Biochemist: The target is a DUF4160 domain-containing protein from Pseudomonadota: MPTIVKLGNIAIRMFANDHNPPHFHIVSGKQQMSVLLSDFSPLVGSMNRKSLAIALEWAAQNKGRLNDEWQRLNP

The starting binder is an antibody Fv: VH: QVQLVQSGAEMKKPGASVKVSCKASGYDLFFQIIHWVRQAPGQGLEWMGWIYILIGMTNYAQKFQDWVTMTRDTSINTAYMELRLRSDDTAVYYCARYKRLGGTRVLADWGQGTLVTVSS VL: DIQMTQSPSFLSASVGDRVTITCRASQGIGKSLAWYQQKPGKAPKLLIYAASSLNRGVPSRFGGSGSGTEFTLTISSLQPEDFATYYCQQNISLPLTFGPGTKVEIK

In silico complex, binder last:
Amino acid sequence: MPTIVKLGNIAIRMFANDHNPPHFHIVSGKQQMSVLLSDFSPLVGSMNRKSLAIALEWAAQNKGRLNDEWQRLNP
Amino acid sequence: QVQLVQSGAEMKKPGASVKVSCKASGYDLFFQIIHWVRQAPGQGLEWMGWIYILIGMTNYAQKFQDWVTMTRDTSINTAYMELRLRSDDTAVYYCARYKRLGGTRVLADWGQGTLVTVSS
Amino acid sequence: DIQMTQSPSFLSASVGDRVTITCRASQGIGKSLAWYQQKPGKAPKLLIYAASSLNRGVPSRFGGSGSGTEFTLTISSLQPEDFATYYCQQNISLPLTFGPGTKVEIK
């Protein structure tokens, strides 16, 4: 299971052979949240405000890389 | 009850700007995506764009890309839509809260609307 | 962009009538369709999501059906409070697009 990036204690991860629609996971300590690639809306889980903002600000600047990685892991 | 309350009606001339506010009561906008939709008098509904309140990220309909700015102030639980006005921009402007229901994207709660009248 | 159309544009009906409104999408949208009711001077109100699911608090006389490109809204026995304009909306892709509306008036 690849970690796409680490942002201090926050990890952004993406699974291979996963279900649509395209999504990624934010992990911070014991908290985990999945979000849609298309609009970053939360799907499952919970995340504190600060960690979520950090992760989504990175994701907004790296949306092309996340889309490419989804395609590579979920052909 | 969740409620979105918008600022009052405005009368403007072409070339002026208007800034419409949308204040949430009964919940925090922090995790919300707010959409803006307008309706010209006697006409249908036209989607303008959305703002993800947490990070200020926006997505504008191409028609409005150079004319609209959506912002927020989380300290007062308020979203804003600012539009540089043209003569054909007379409409009621609505804010609406995005929600996922049944795996689809819906506009679940709407503000009461703000009439913006543009006259020369 | 996905274009939405509705028919009829306007209908006149009596209390107790069965009303059917149709909506077409210019390309397949699965079941990613919502119906909104709007009364004069009021904001739209969500009635139906995912083509056929009633929103909370919506009377059971409202029903939705369809998938792909063709959808219907049915009111099984029209009530006085149902005289309004009805809009369909696709929500599979941005920009979100609405049908032009169907105005239901008293006969």
């Amino acid at each position: 299971m690849p970690t796409i990036v680490k942002l201090g204690n926050i990890a952004i991860r993406m699974f291979a052979n996963d279900h649509n629609p395209p999504h990624f996971h934010i992990v911070s300590g014991k908290q985990q949240m999945s979000v849609l690639l298309s609009d970053f809306s939360p799907l499952v889980g919970s995340m504190n405000r600060k960690s979520l903002a950090i992760a989504l600000e990175w994701a907004a600047q790296n949306k092309g890389r996340l889309n490419d990685e989804w395609q590579r892991l979920n052909p | 009850q969740v409620q979105l309350v918008q600022s009052g009606a405005e009368m403007k001339k072409p070339g002026a700007s208007v800034k419409v506010s949308c204040k949430a009561s009964g919940y925090d906008l922090f995790f919300q995506i707010i959409h803006w939709v307008r309706q010209a008098p006697g006409q249908g509904l036209e989607w303008m764009g959305w703002i993800y309140i947490l990070i200020g990220m926006t997505n504008y309909a191409q028609k409005f890309q150079d004319w609209v700015t959506m912002t927020r102030d989380t300290s007062i639980n308020t979203a804003y839509m600012e539009l540089r006005l043209r003569s054909d921009d007379t409409a009621v402007y609505y804010c609406a809260r995005y929600k996922r229901l049944g795996g689809t994207r819906v506009l679940a709660d709407w503000g009461q609307g703000t009439l913006v009248t543009v006259s020369s | 962009d996905i274009q939405m159309t509705q028919s009829p544009s306007f209908l006149s009906a009596s209390v107790g009538d069965r009303v059917t409104i149709t909506c077409r999408a210019s390309q397949g949208i699965g079941k990613s369709l919502a119906w909104y009711q709007q009364k004069p001077g009021k904001a739209p109100k969500l009635l139906i999501y995912a083509a056929s699911s009633l929103n909370r608090g919506v009377p059971s006389r409202f029903g939705g059906s369809g998938s792909g490109t063709e959808f219907t809204l049915t009111i099984s026995s029209l009530q006085p409070e149902d005289f309004a304009t009805y809009y369909c909306q696709q929500n599979i892709s941005l920009p979100l697009t609405f049908g032009p509306g169907t105005k239901v008036e008293i006969k």

What is the site like?

Structural biologist: Its helical side includes R49, L52, A53 and L56, beside a loop carrying D39, F40 and S41. The heavy-chain CDRs cover both. I number each chain sequentially, with H: for heavy, L: for light and no prefix for the target. All structures and outcomes here are predictions, with no measured affinities behind them.

Biochemist: Take H:L54A/H:R100K. H:L54 in CDR-H2 rests on L52 and A53, and H:R100 in CDR-H3 on L36. What happens?

Structural biologist: The pair is predicted to impair binding. The mutant has no reliable placement, so I cannot separate the two effects. The starting design remains the running best.

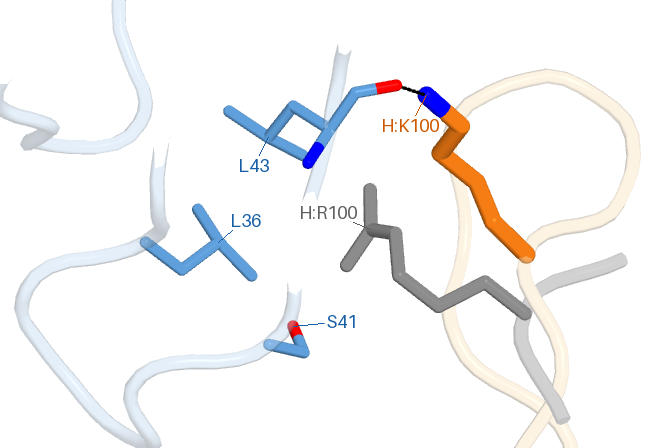
H:R100K near L36, S41 and L43, with the old side chain gray, the new one orange and target residues blue. Only one of the repeated predictions is pictured each time, with dashes for its possible hydrogen bonds; the description keeps to bonds found in a majority of the models.

Biochemist: And H:F31Y/H:Y52L? H:F31 in CDR-H1 touches L52, while H:Y52 in CDR-H2 meets F40 and L56 and hydrogen-bonds to the F40 backbone.

Structural biologist: Predicted affinity is higher, making this the running best. H:Y31 keeps L52 and adds P42, while H:L52 retains only the F40 packing. The tyrosine's wider reach may outweigh the lost bond, though neither mutation is isolated.

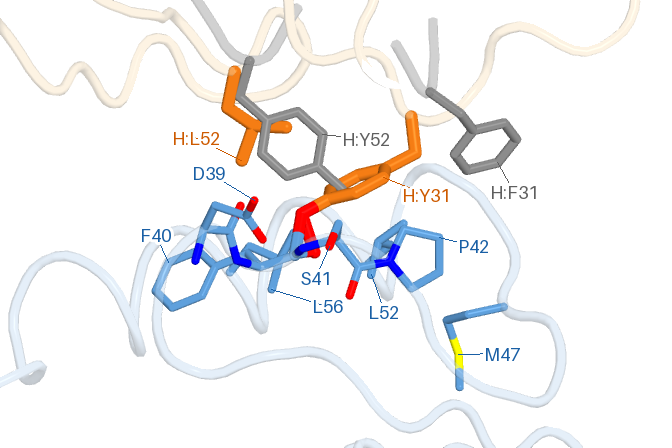
H:F31Y/H:Y52L with F40, P42, L52 and L56.

Biochemist: What about H:R100K alone? The arginine now lies against L43.

Structural biologist: It is predicted to be deleterious, and the pose is uncertain. Lysine keeps the charge, so arginine's length or flat guanidinium group may matter.

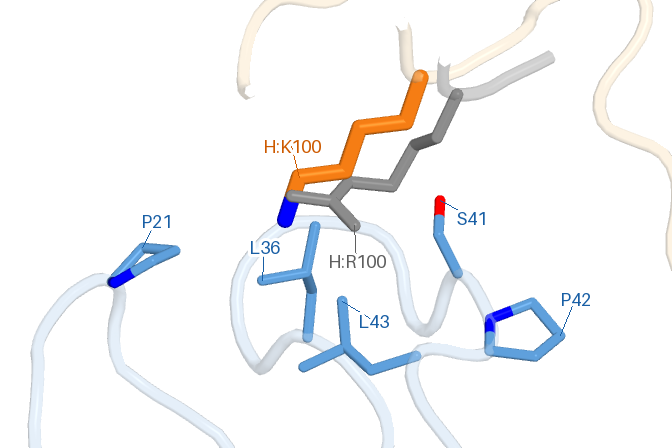
H:R100K near P21, L36 and L43.

Biochemist: How does H:L52Q/H:L54A fare? H:L52 contacts F40, and H:L54 contacts R49, L52 and A53.

Structural biologist: The modelled interface improves greatly, and both mutations carry forward. H:Q52 packs against F40 and restores a hydrogen bond to its backbone, while H:A54 just grazes L56. H:F30 gains L52 and H:Y31 bonds to the R49 backbone, although H:M57 leaves A60. Glutamine's amide plausibly suits the exposed backbone, and alanine may let CDR-H1 settle closer, but the credit belongs to the pair.

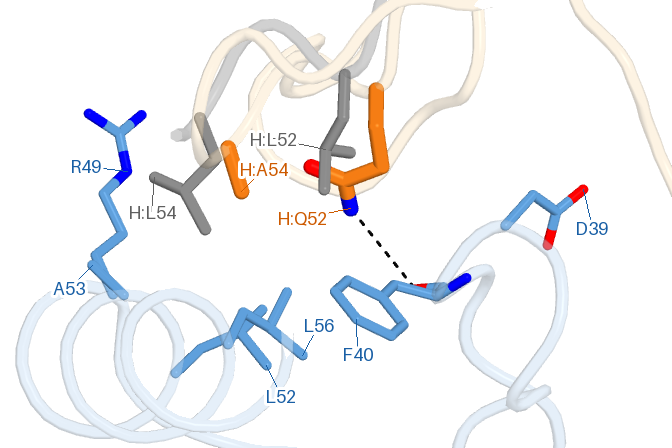
H:L52Q/H:L54A with F40, R49, L52, A53 and L56.

Biochemist: In CDR-H1, H:D28 forms a salt bridge with R49, and H:I33 sits against D39 and S41. What does H:D28V/H:I33V do?

Structural biologist: That mutant is predicted to bind far more weakly. H:V28 hardly reaches R49, H:V33 keeps only S41, and H:Y31 loses its bond to the R49 backbone. Lost charge and shorter reach could both contribute.

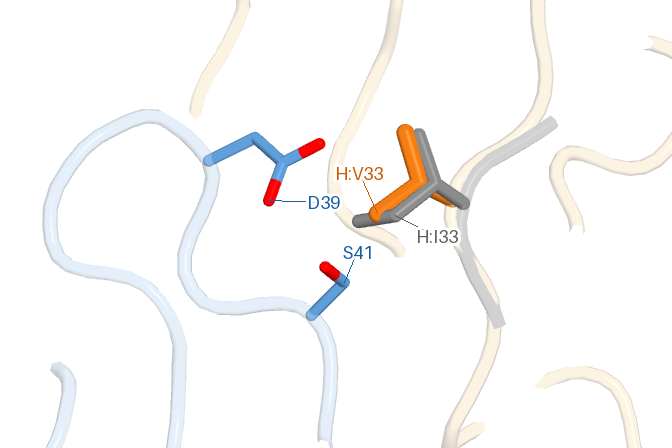
H:I33V beside D39 and S41.

Biochemist: And H:F30D, where the ring lies against R49 and L52?

Structural biologist: Predicted affinity is much lower, with no dependable pose. Despite the nearby arginine, a small carboxylate probably cannot replace a ring covering leucine and the arginine's nonpolar stem.

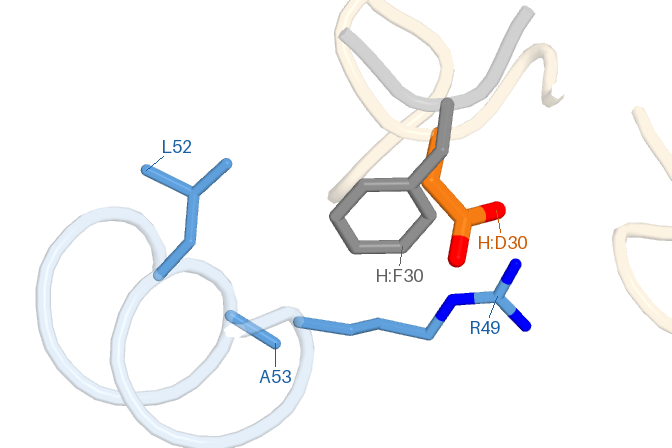
H:F30D near R49, L52 and A53.

Biochemist: Consider H:I55Y/H:Y98F. H:I55 in CDR-H2 contacts F40, L56 and E57, while H:Y98 in CDR-H3 brushes D39.

Structural biologist: The pair is predicted to be strongly deleterious, and its placement is unresolved. Tyrosine might crowd the helix, or the hydroxyl removed from H:Y98 might matter.

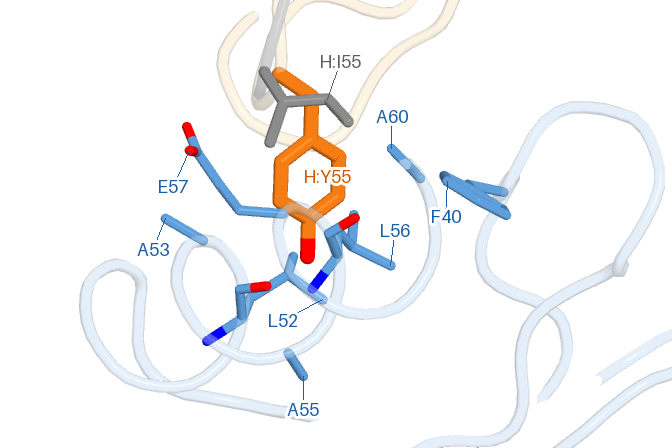
H:I55Y, overlaid on the earlier design's pose, near F40, L56 and E57.

Biochemist: What of H:D28W/H:Y31F? H:D28 pairs with R49, and H:Y31 touches R49 and L52 while bonding to the M47 and R49 backbones.

Structural biologist: The modelled interface deteriorates sharply. H:W28 only skims R49, H:F31 keeps the packing without the hydrogen bonds, and H:Q52 stops packing against F40. Nonpolar contact apparently cannot replace these polar links.

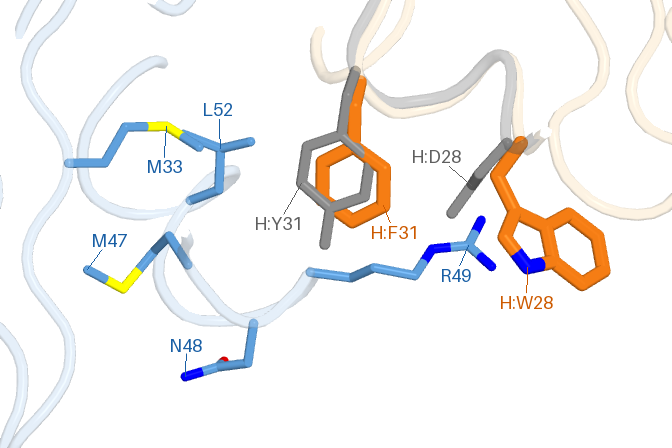
H:D28W/H:Y31F with M47, R49 and L52.

Biochemist: And H:Y31Q/H:I55A? That changes the same backbone-bonded tyrosine, plus the isoleucine against F40, L56 and E57.

Structural biologist: It is predicted to impair binding severely. H:Q31 touches only L52, without the backbone bonds, and H:A55 loses E57, though H:F30 gains A53. Glutamine may lack the tyrosine's reach, and alanine probably fills less space.

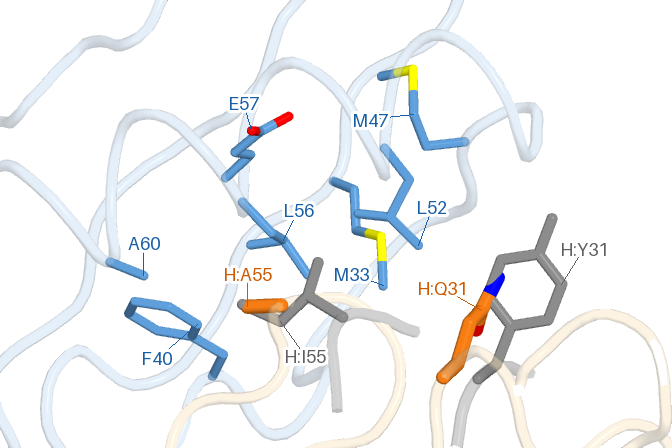
H:Y31Q/H:I55A with F40, M47, L52, L56 and E57.

Biochemist: How about H:D28N/H:M57V? H:D28 has its R49 salt bridge, and H:M57 in CDR-H2 lies along D39 and F40.

Structural biologist: Predicted affinity is far lower, and no trustworthy pose emerges. Asparagine drops the charge and valine is short and branched, so either could be responsible.

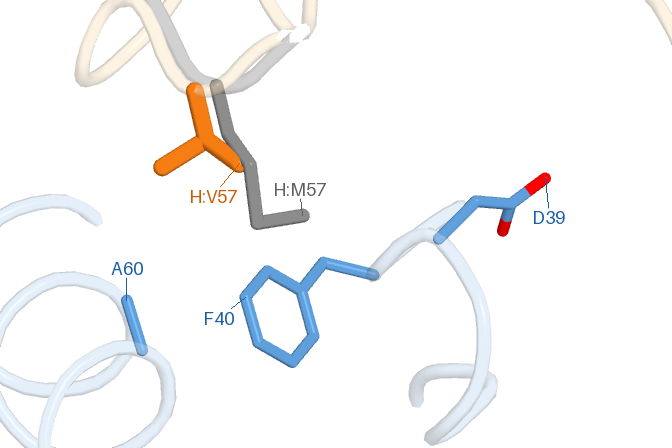
H:M57V near D39, F40 and A60.

Biochemist: What does H:D28P do by itself to that R49 partner?

Structural biologist: The mutant is predicted to bind more weakly. Proline scarcely contacts R49, and H:Y31 loses its bond to that residue's backbone. This supports a role for the charge, although proline may also reshape the loop.

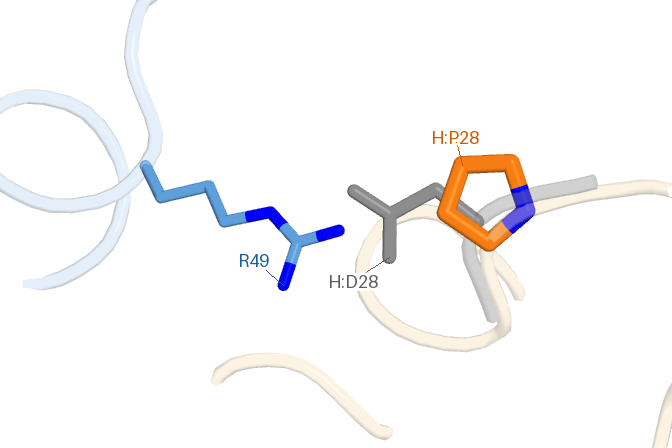
H:D28P beside R49.

Biochemist: In CDR-H3, H:R105 hydrogen-bonds to S38 and forms a salt bridge with D39. What about H:R105L?

Structural biologist: It is predicted to be beneficial and joins the running best. Leucine makes no lasting target contact, so the contacts do not explain the gain. Perhaps the arginine's bonds did not repay the cost of shedding water.

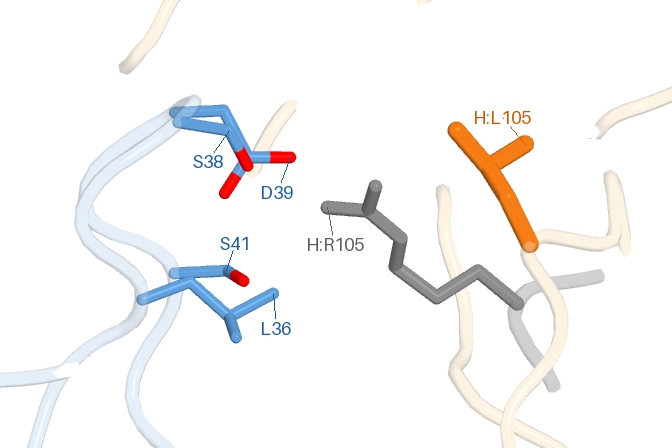
H:R105L near S38 and D39.

Biochemist: And H:M57L, at the methionine against D39 and F40?

Structural biologist: That is predicted to be neutral, so methionine stays. Leucine keeps F40 but loses D39, suggesting that the hydrophobic contact matters more.

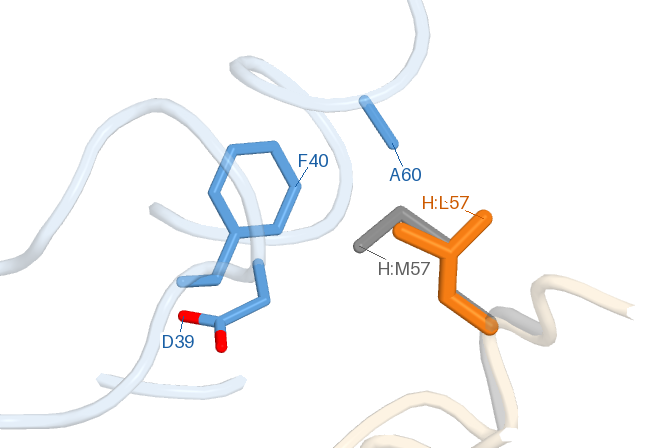
H:M57L with D39, F40 and A60.

Biochemist: What happens with H:I33N/H:R100K? H:I33 contacts D39 and S41, while H:R100 now only grazes P21, L36 and L43.

Structural biologist: The modelled interface deteriorates. H:N33 bonds to the side chain and backbone of D39, and H:K100 rests on L43, but H:Q52 loses its F40 backbone bond and H:Y98 its S41 packing. The new bonds may displace more useful contacts, though the lysine was already unfavorable alone.

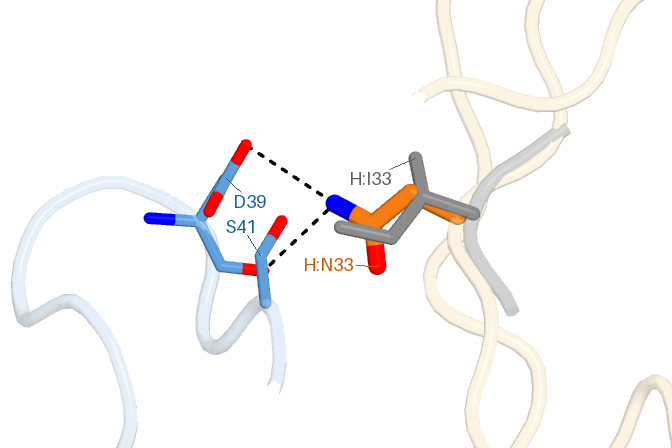
H:I33N beside D39 and S41.

Biochemist: And H:Y98L/H:R100K, with H:Y98 against S41 and H:R100 making those same light contacts?

Structural biologist: Predicted affinity is lower. H:L98 barely reaches D39 and S41, H:K100 only brushes L43, and H:I55 loses A53. The ring may cover S41 better, but the lysine again confounds the comparison.

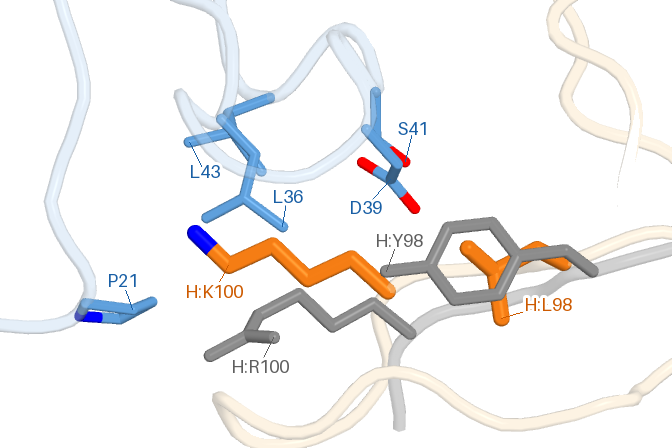
H:Y98L/H:R100K with L36, D39, S41 and L43.

Biochemist: What about H:I33M alone, at the position against D39 and S41?

Structural biologist: It is predicted to bind much more weakly. Methionine keeps both contacts, yet H:Q52 loses its packing and hydrogen bond with F40. Isoleucine's particular shape probably helps position that glutamine.

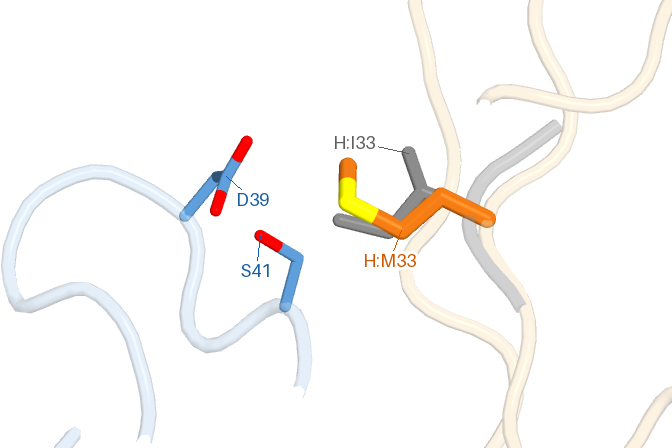
H:I33M beside D39 and S41.

Biochemist: Which design comes out best overall?

Structural biologist: The one carrying H:F31Y/H:Y52Q/H:L54A/H:R105L relative to the start. It has a confidently modelled interface and is predicted to bind far more tightly.

Its sequence is: VH: QVQLVQSGAEMKKPGASVKVSCKASGYDLFYQIIHWVRQAPGQGLEWMGWIQIAIGMTNYAQKFQDWVTMTRDTSINTAYMELRLRSDDTAVYYCARYKRLGGTLVLADWGQGTLVTVSS VL: DIQMTQSPSFLSASVGDRVTITCRASQGIGKSLAWYQQKPGKAPKLLIYAASSLNRGVPSRFGGSGSGTEFTLTISSLQPEDFATYYCQQNISLPLTFGPGTKVEIK

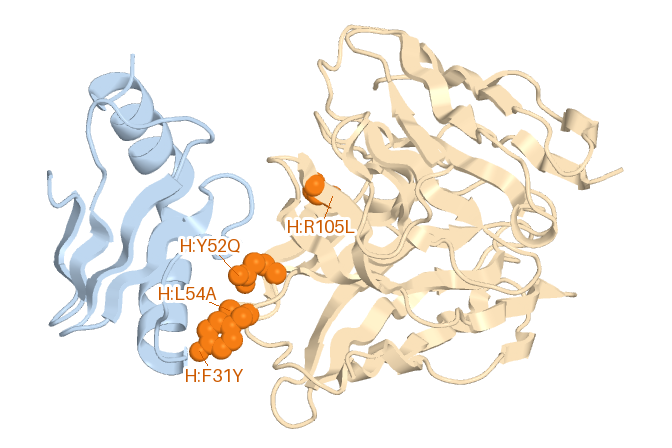
The whole final complex, with the target pale blue, the binder pale orange and side chains that differ from the start as orange spheres.

Biochemist: So what does this target want from a binder?

Structural biologist: Around R49 and L52, the predictions favor an acidic H:D28 for the salt bridge, an aromatic H:F30 for packing, and H:Y31, which meets M33 and L52 and bonds to the M47 backbone. At F40 they favor the amide of H:Q52 for the backbone bond, accompanied by a small H:A54. A medium-sized hydrophobic H:I55 bridges F40 and the helix, and methionine or leucine serves at H:57. H:I33, H:Y98 and the unvaried H:W50 cover D39 and S41, while H:105 does better as leucine than as an arginine paired with D39.

They disfavor aspartate at H:30, lysine at H:100 and methionine at H:33. Losing the H:D28 charge or replacing H:Y31, H:I55 or H:Y98 also looks risky, though that evidence comes mostly from paired mutations. Added polar bonds are no guarantee of higher predicted affinity, especially when neighboring contacts are lost.